# Nanobody design against a cyclophilin TM1367-like domain

The target is a cyclophilin TM1367-like domain-containing protein from Nitrososphaerota.

Target sequence: MSSVKKQVKIAVENLQEVKAELVRFYAPITVDEIIRKLPLEGFLASWENAIYITVDVERGAEKPVTKLRKGDIFYWPPGRVVGVALEEHSARTQTVKVGRCIDDVEPLKGARNGSRMRISPL

Starting nanobody, numbered sequentially along the chain: QVQLVESGGGLVQPRGSLRLSCAASGFTIGLQSMSWYRQAPGKEREMVSTIIASTGTTNYSDSVKGRFTISRDNAKNTVYLHMNSLKPEDTAVYYCNALRYPDEPWGQGTQVTVSS

In silico complex, binder last:
């Protein structure tokens, strides 16, 4: 039986790392697939309330949510993206919550479009 | 202020070729997955092709495989659809779409008509 949580770190180039966890009970099949693909790496897109990278994870909308809280980690199937909510906002349809940040995400608000972002086991 | 503008449609003979362009403004296409869709009169909009942001992996519907090629030019912030071996069945309005969070912009479409 896999543990409920997987400890990870989120690194954006030139910014302070943020400790986080992927949480299986939010979306067990999706989270397991993400864990199997760690480390995830890509060039991020930045939006006011979120940063995200495209990942090689192909899943449907498992237990989708309508809202993301600051520090939530999400998967959005249509774009094949994993991201971090930098502020609370209404989630896009089909958004899947997959984890949460343990550290404050304020350092990640400095992320620039195209910066390298990596999510890896702690 | 996020915008997609399609161009390059027109009337073409069967077995002809056409290149559609989709110019983006207000966001960077290289960081988003981009898709082409089409809609013929009286039919539902259908996916034609997708290019995945980070990997550059391309996908095609069965109806266009081997005939259409999706590509992008990040310096011009533009996505292309090169259509070869066109058939009357390809007649449709072609739309480009960005699979971006938190919105999903669509262009206004460009008409492709393949004469019979």
């Amino acid at each position: 039986m896999s543990s409920v949580k997987k400890q990870v770190k989120i690194a954006v180039e030139n910014l302070q790392e943020v400790k986080a966890e992927l949480v299986r009970f939010y979306a067990p099949i999706t989270v397991d697939e993400i864990i199997r693909k760690l480390p995830l790496e890509g060039f991020l897109a930045s939006w006011e309330n979120a940063i995200y990278i495209t990942v090689d994870v192909e899943r449907g909308a498992e237990k989708p949510v309508t809202k993301l809280r600051k520090g939530d980690i999400f998967y959005w199937p249509p774009g094949r993206v994993v991201g971090v909510a930098l502020e609370e906002h209404s989630a896009r349809t089909q958004t899947v919550k997959v984890g949460r940040c343990i550290d404050d995400v304020e350092p990640l608000k400095g992320a620039r479009n195209g910066s390298r972002m990596r999510i890896s086991p702690l | 202020q996020v915008q997609l503008v399609e161009s390059g449609g027109g009337l073409v003979q069967p077995r002809g070729s056409l290149r559609l362009s989709c110019a983006a403004s207000g966001f960077t296409i290289g960081l988003q997955s981009m898709s082409w869709y089409r809609q013929a009169p009286g039919k539902e909009r259908e996916m034609v092709s997708t290019i995945i942001a980070s990997t550059g992996t391309t996908n095609y519907s069965d109806s266009v495989k081997g005939r259409f090629t999706i590509s992008r030019d990040n310096a011009k912030n533009t996505v292309y659809l090169h259509m070869n071996s066109l058939k009357p069945e390809d007649t449709a309005v072609y739309y480009c779409n960005a699979l971006r969070y938190p919105d999903e912009p669509w262009g206004q479409g460009t008409q492709v008509t393949v004469s019979s």

Every structure and outcome below is computed, and none has been confirmed by experiment.

## CDR3 and the flanking contacts

What happens when the binder's CDR3 takes the mutation D103Y? The modelled interaction is essentially unchanged. D103 only grazes target R92, and the tyrosine only grazes target W47, while binder E104 picks up packing on target W76. The large ring apparently finds little to engage. The starting design remains the template, meaning the best design so far, on which each step builds.

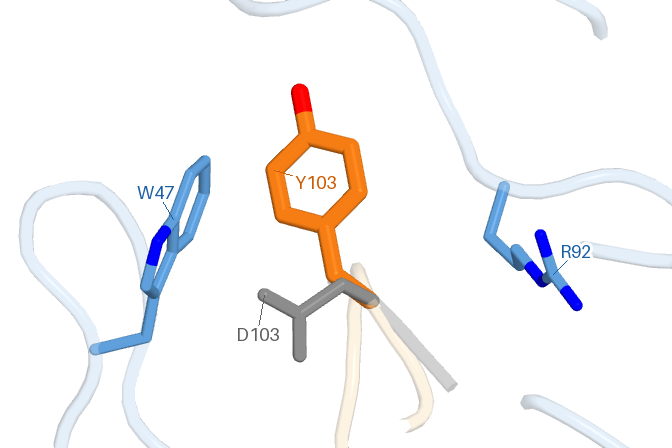
D103Y beside target W47 and R92, with the old side chain gray, the new one orange and target residues blue. Only one of the repeated predictions is pictured each time, with dashes for its possible hydrogen bonds; the text follows the consensus of the predictions, so the two can differ.

What does Y101L, also in CDR3, do? It is computed to be unfavorable, and the variant cannot be placed reliably. In the template, Y101 packs against target A50, Y52, F74, W76, H89 and R92, and hydrogen-bonds to H89 and, through a backbone bond, to Y52. Leucine is hydrophobic but has neither a flat ring nor a polar tip, so it is probably a poor match for this largely aromatic patch.

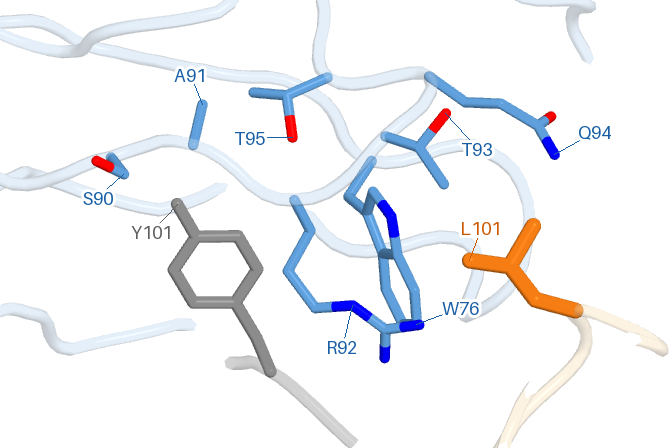
Y101L laid onto the earlier design's pose, near target W76, R92 and T95.

How do L31V in CDR1 and L99F in CDR3 fare together? The modelled interaction gets weaker, and the binding position becomes uncertain. Binder L31 lies against target F43, L44, A45, N113 and G114, and binder L99 against target P78. Valine may be too short for the first surface, or phenylalanine too bulky for the second. The step cannot separate these possibilities.

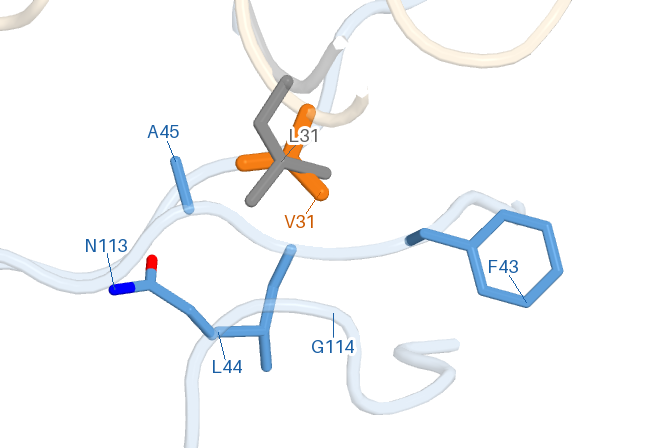
L31V with target F43, L44, A45, N113 and G114.

What about P102Y with E104D, both in CDR3? The pair is computed to be unfavorable and yields no dependable pose. Binder P102 packs on target W47 and R92, with a backbone hydrogen bond to R92, and binder E104 forms a salt bridge with the same arginine. Removing proline could loosen the loop, while aspartate keeps the charge on a shorter arm. Either might be responsible.

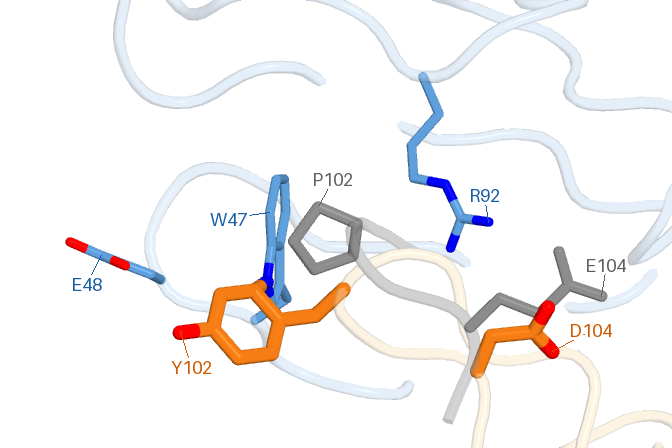
P102Y and E104D with target W47, E48 and R92.

What follows from S54I in CDR2? The modelled interaction gets weaker, with no clear placement of the binder. Its S54 rests against T54, in a strand of the target. Isoleucine trades a small polar group for a branched hydrocarbon, which may be hard to accommodate there.

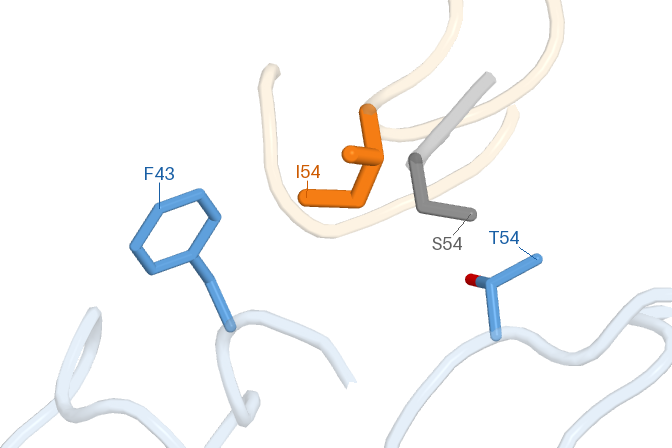
S54I with target F43 and T54.

What is the effect of R100Y together with P102Y in CDR3? This combination is computed to be unfavorable, and its pose is in doubt. Binder R100 and P102 each make a backbone hydrogen bond to target R92, so new rings on both sides of binder Y101 could disturb the loop's path. P102Y has now appeared in two unfavorable pairs, but it is never tested alone.

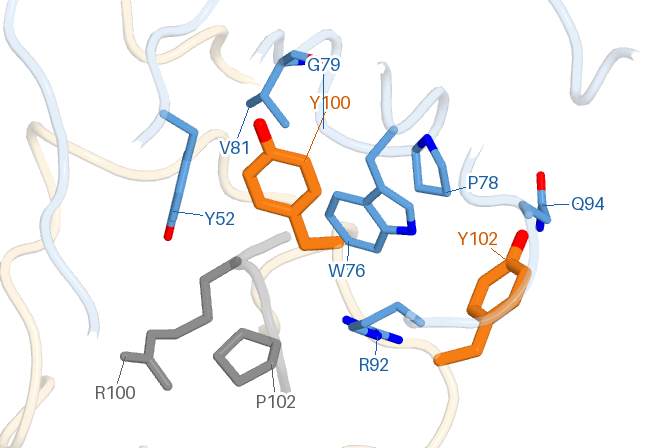
P102Y and R100Y laid onto the earlier design's pose, near target Y52, W76, P78 and R92.

How does the binder respond to L31R in CDR1 plus R100T in CDR3? The modelled interaction gets weaker, and no trustworthy pose emerges. L31R puts a charge where leucine covers the mostly nonpolar target surface of F43, L44 and A45, a plausible mismatch. However, R100T adds a branched side chain where the binder has a backbone bond to target R92, and could also contribute.

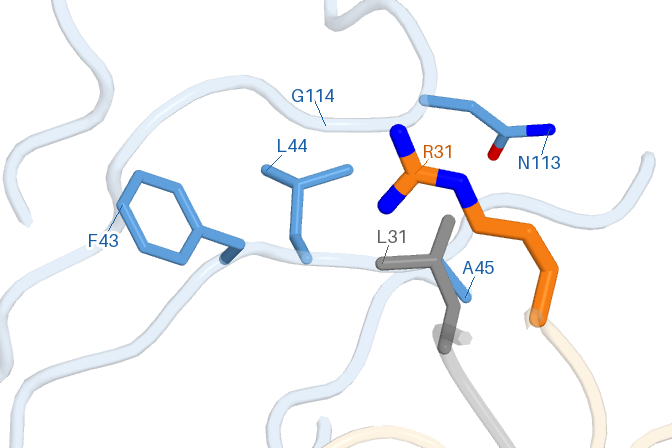
L31R with target F43, L44, A45, N113 and G114.

What does E104N do on its own in CDR3? It is computed to be unfavorable, again without a reliable pose. Asparagine is shorter and neutral, so it cannot keep the salt bridge from binder E104 to target R92. That pairing may help steady this particular template, though the step does not show that the charge is needed in general. None of the mutations so far is carried forward.

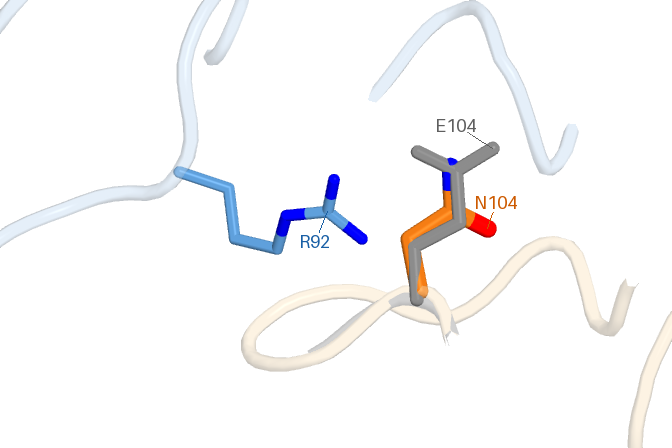
E104N laid onto the earlier design's pose, beside target R92.

## Around target Y52 and the P78–G79 helix

What happens with Q32H in CDR1? The modelled interaction gets stronger. Glutamine hydrogen-bonds to target Y52, whereas histidine packs against it. Elsewhere, binder Y101 gains packing on target W47, and binder E104 on target W76. A flat, polar ring seems to suit the tyrosine better than a flexible amide does, and may help CDR3 settle as well. Q32H joins the template.

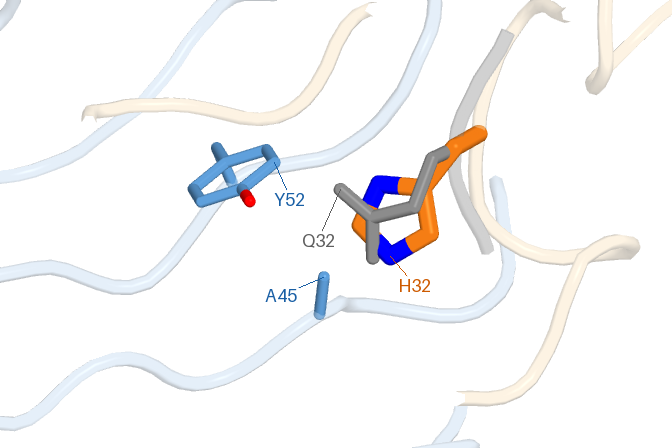
Q32H with target A45 and Y52.

How do Y101S and P102N act together in CDR3? They are computed to be strongly unfavorable, and the binder's position is left unresolved. Serine keeps a hydroxyl but has no ring to cover target W47, Y52, F74 and W76, and little reach toward target H89. Asparagine replaces the proline that packs on target W47. Losing the tyrosine is a likely cause, given Y101L, but the two effects are not separated. The template stays as it is.

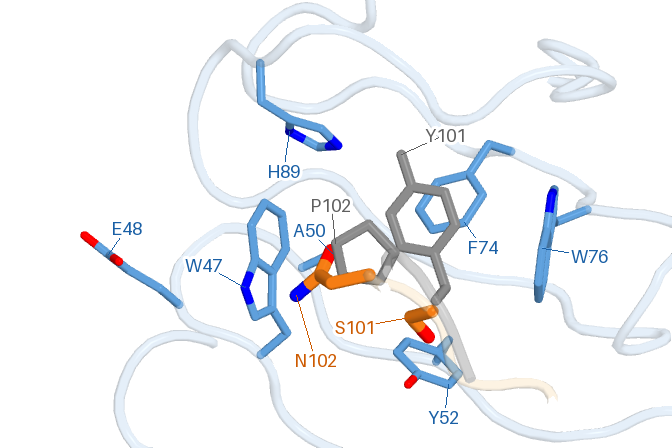
Y101S and P102N laid onto the earlier design's pose, near target W47, Y52, F74, W76 and H89.

What comes of L99G in CDR3? This mutation is computed to be favorable. Leucine packs on target P78, while glycine only brushes target W76, P78, G79 and V81. Binder S33 now hydrogen-bonds to the backbone of target G79, and binder S54 gains hydrogen bonds involving the backbone of target T54, although binder E104 stops packing on target R92.

Removing the side chain probably lets the binder sit closer to the target's short helix, or lets CDR3 bend more easily. The unfavorable pair containing L99F is consistent with that reading. L99G is carried forward.

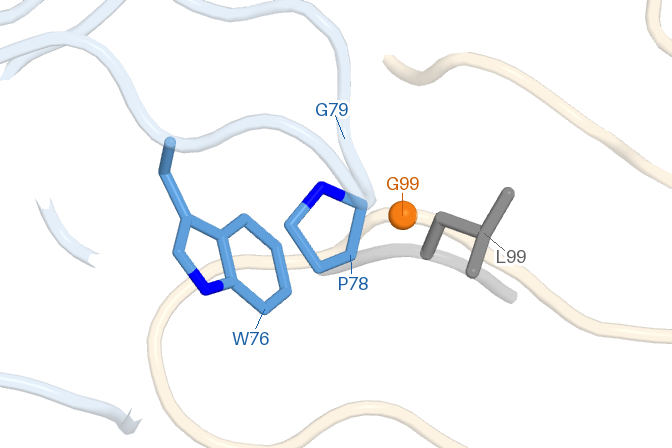
L99G with target W76, P78 and G79.

What about I52H in CDR2 combined with R100Y in CDR3? The modelled interaction gets much weaker, and the pose is unreliable. In this template, binder I52 packs on target R80, and binder R100 makes only slight contact with target Y52 and W76. Histidine may fit poorly against the arginine, or tyrosine may crowd the loop. Neither is tested alone, and neither is kept.

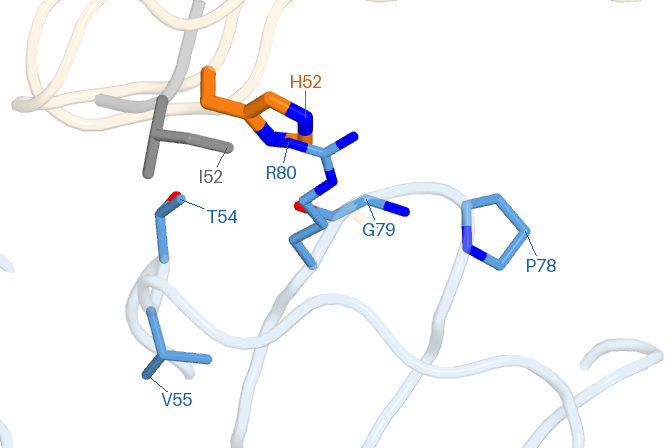
I52H with target T54, P78, G79 and R80.

## CDR3 position 101 and the aromatic patch

What does Y101R do in CDR3? It is computed to be highly unfavorable, with no convincing placement on the target. Arginine is long and can donate hydrogen bonds, but it brings a flexible, charged chain to the patch formed by target W47, Y52, F74 and W76. It probably cannot reproduce tyrosine's fit, and nearby target R92 may repel it.

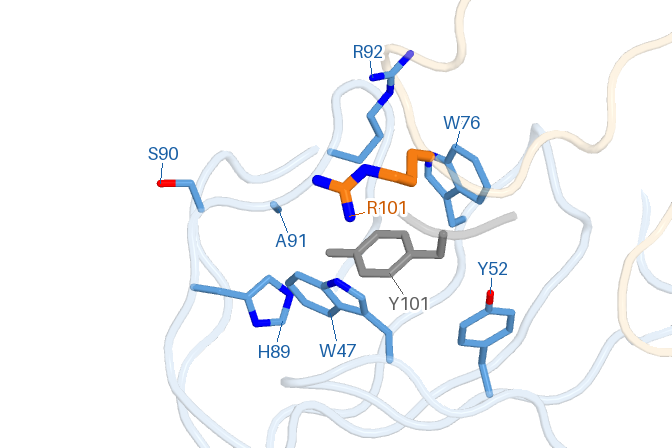
Y101R laid onto the earlier design's pose, near target W47, Y52, W76, H89 and R92.

And Y101F at the same position? The modelled interaction gets much weaker. Phenylalanine still packs on target A50, Y52, F74, W76 and H89, but it loses the packing on W47 and R92 and the hydrogen bonds to H89 and Y52. New packing by binder R100 on target W47, and by binder P102 on target E48 and H89, does not compensate.

The only chemical difference is a hydroxyl. Its bond to target H89 therefore seems to matter greatly, perhaps by fixing the position of both ring and loop.

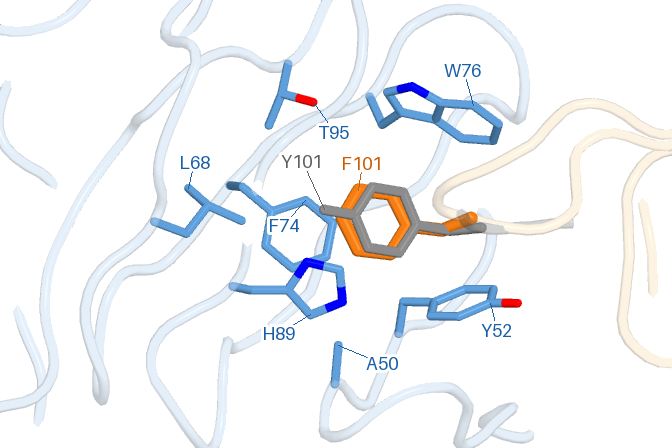
Y101F with target A50, Y52, F74, W76 and H89.

How does Y101R fare alongside I52S in CDR2? The pair is computed to be strongly unfavorable and cannot be positioned with confidence. Serine offers less surface than binder I52 for packing on target R80. Since Y101R alone already brings a large predicted loss, little can be learned about I52S. The template keeps I52 and Y101.

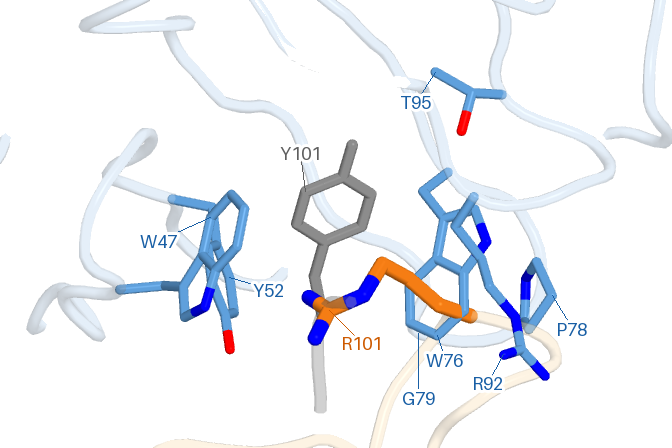
Y101R laid onto the earlier design's pose, near target W47, Y52, W76 and R92.

## CDR1 and the sides of CDR3

What results from S33N in CDR1 with R100A in CDR3? The modelled interaction gets stronger. Asparagine keeps serine's hydrogen bond to the backbone of target G79, though not its packing there. Alanine, like the arginine before it, only skims target Y52 and W76. Binder T28 gains a hydrogen bond to target N113, and binder E104 packs on target P78. Meanwhile, binder I52 loses its packing on target R80, and binder S54 its hydrogen bonds to target T54.

This pattern suggests a small shift in how the binder sits, and neither mutation can be credited alone. Both enter the template.

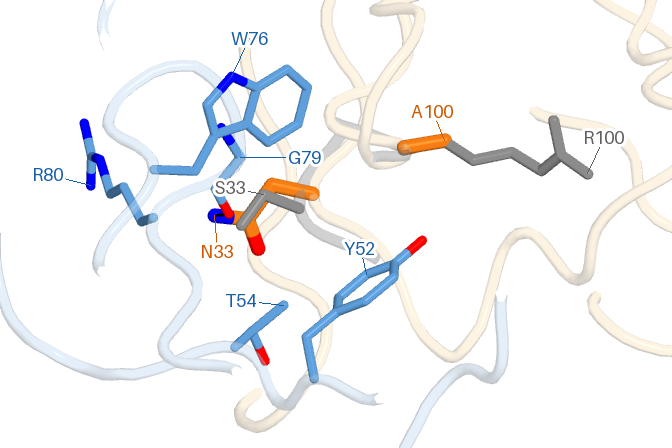
S33N and R100A with target Y52, T54, W76, G79 and R80.

What happens with A100L in CDR3? It is computed to be strongly unfavorable. Leucine makes the same faint contact with target Y52 and W76 as alanine. Binder H32 gains packing on target A45, and binder T28 loses its hydrogen bond to target N113. These modest changes do not explain so large an effect. Size alone is a doubtful explanation too, since earlier templates carry arginine here. A100 stays.

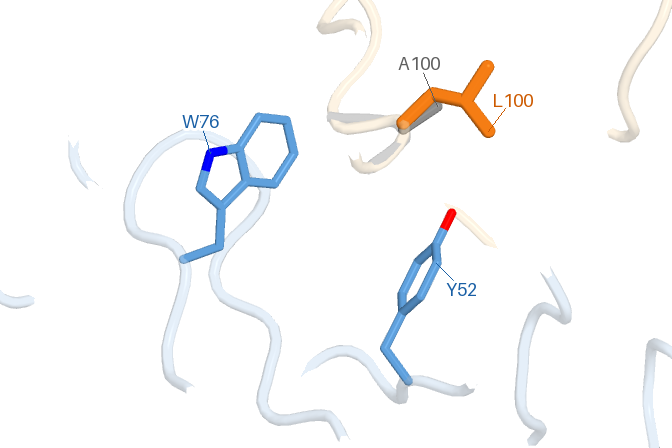
A100L with target Y52 and W76.

What do D103T and E104G do together in CDR3? The modelled interaction stays about the same. In this template it is binder D103 that forms the salt bridge with target R92, while binder E104 packs on target W76 and P78. Threonine and glycine give up those contacts and only graze W76. Both acidic side chains thus appear dispensable here, in contrast to the result for E104N in the starting design. The template is unchanged.

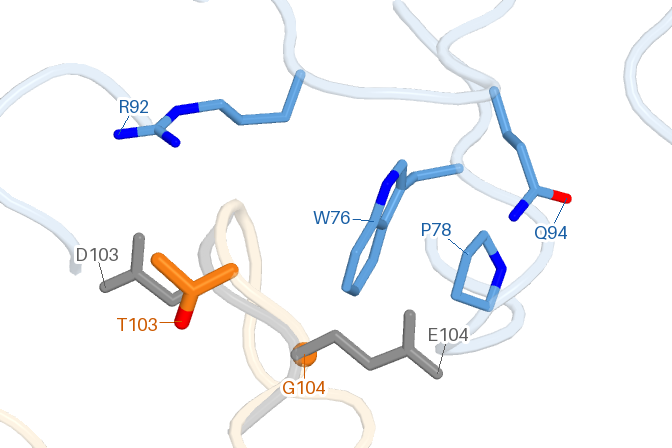
E104G and D103T with target W76, P78, R92 and Q94.

## The whole interface

The best design carries Q32H, S33N, L99G and R100A. Its modelled interaction is much stronger than that of the starting nanobody, and its interface is predicted with confidence.

Final sequence: QVQLVESGGGLVQPRGSLRLSCAASGFTIGLHNMSWYRQAPGKEREMVSTIIASTGTTNYSDSVKGRFTISRDNAKNTVYLHMNSLKPEDTAVYYCNAGAYPDEPWGQGTQVTVSS

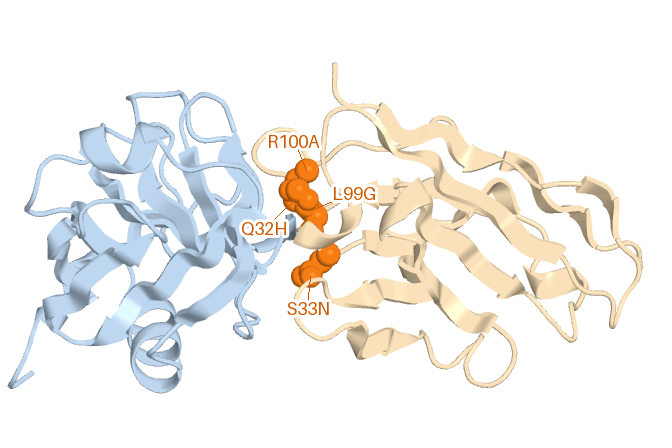
The whole final complex, with the target pale blue, the binder pale orange and the side chains that differ from the start as orange spheres.

Above all, the predictions favor tyrosine at binder position 101. Its ring packs among target W47, A50, Y52, F74 and W76, and its hydroxyl bonds to target H89. Every replacement tried is computed to be unfavorable, even phenylalanine. Beside it, binder P102 packs on target W47 and R92, although the case for proline rests on paired mutations.

In CDR1, the predictions favor histidine at 32, which in the final design both packs on and hydrogen-bonds to target Y52. Leucine at 31 covers target F43, A45 and G114, and is replaced only in unfavorable pairs. Polar side chains at 28 and 33 reach target N113 and the backbone of G79. In CDR2, A53 packs on target T54, and serine is preferred to isoleucine at binder position 54.

Just before the binder's tyrosine, the predictions favor glycine at 99 and alanine at 100, the latter adopted together with N33. Leucine at 100 is best avoided, and aromatic rings at 99 or 100 appear only in unfavorable pairs. Binder positions 103 and 104 look more forgiving in the final design, where a salt bridge to target R92 is present but does not seem essential to the predicted interaction.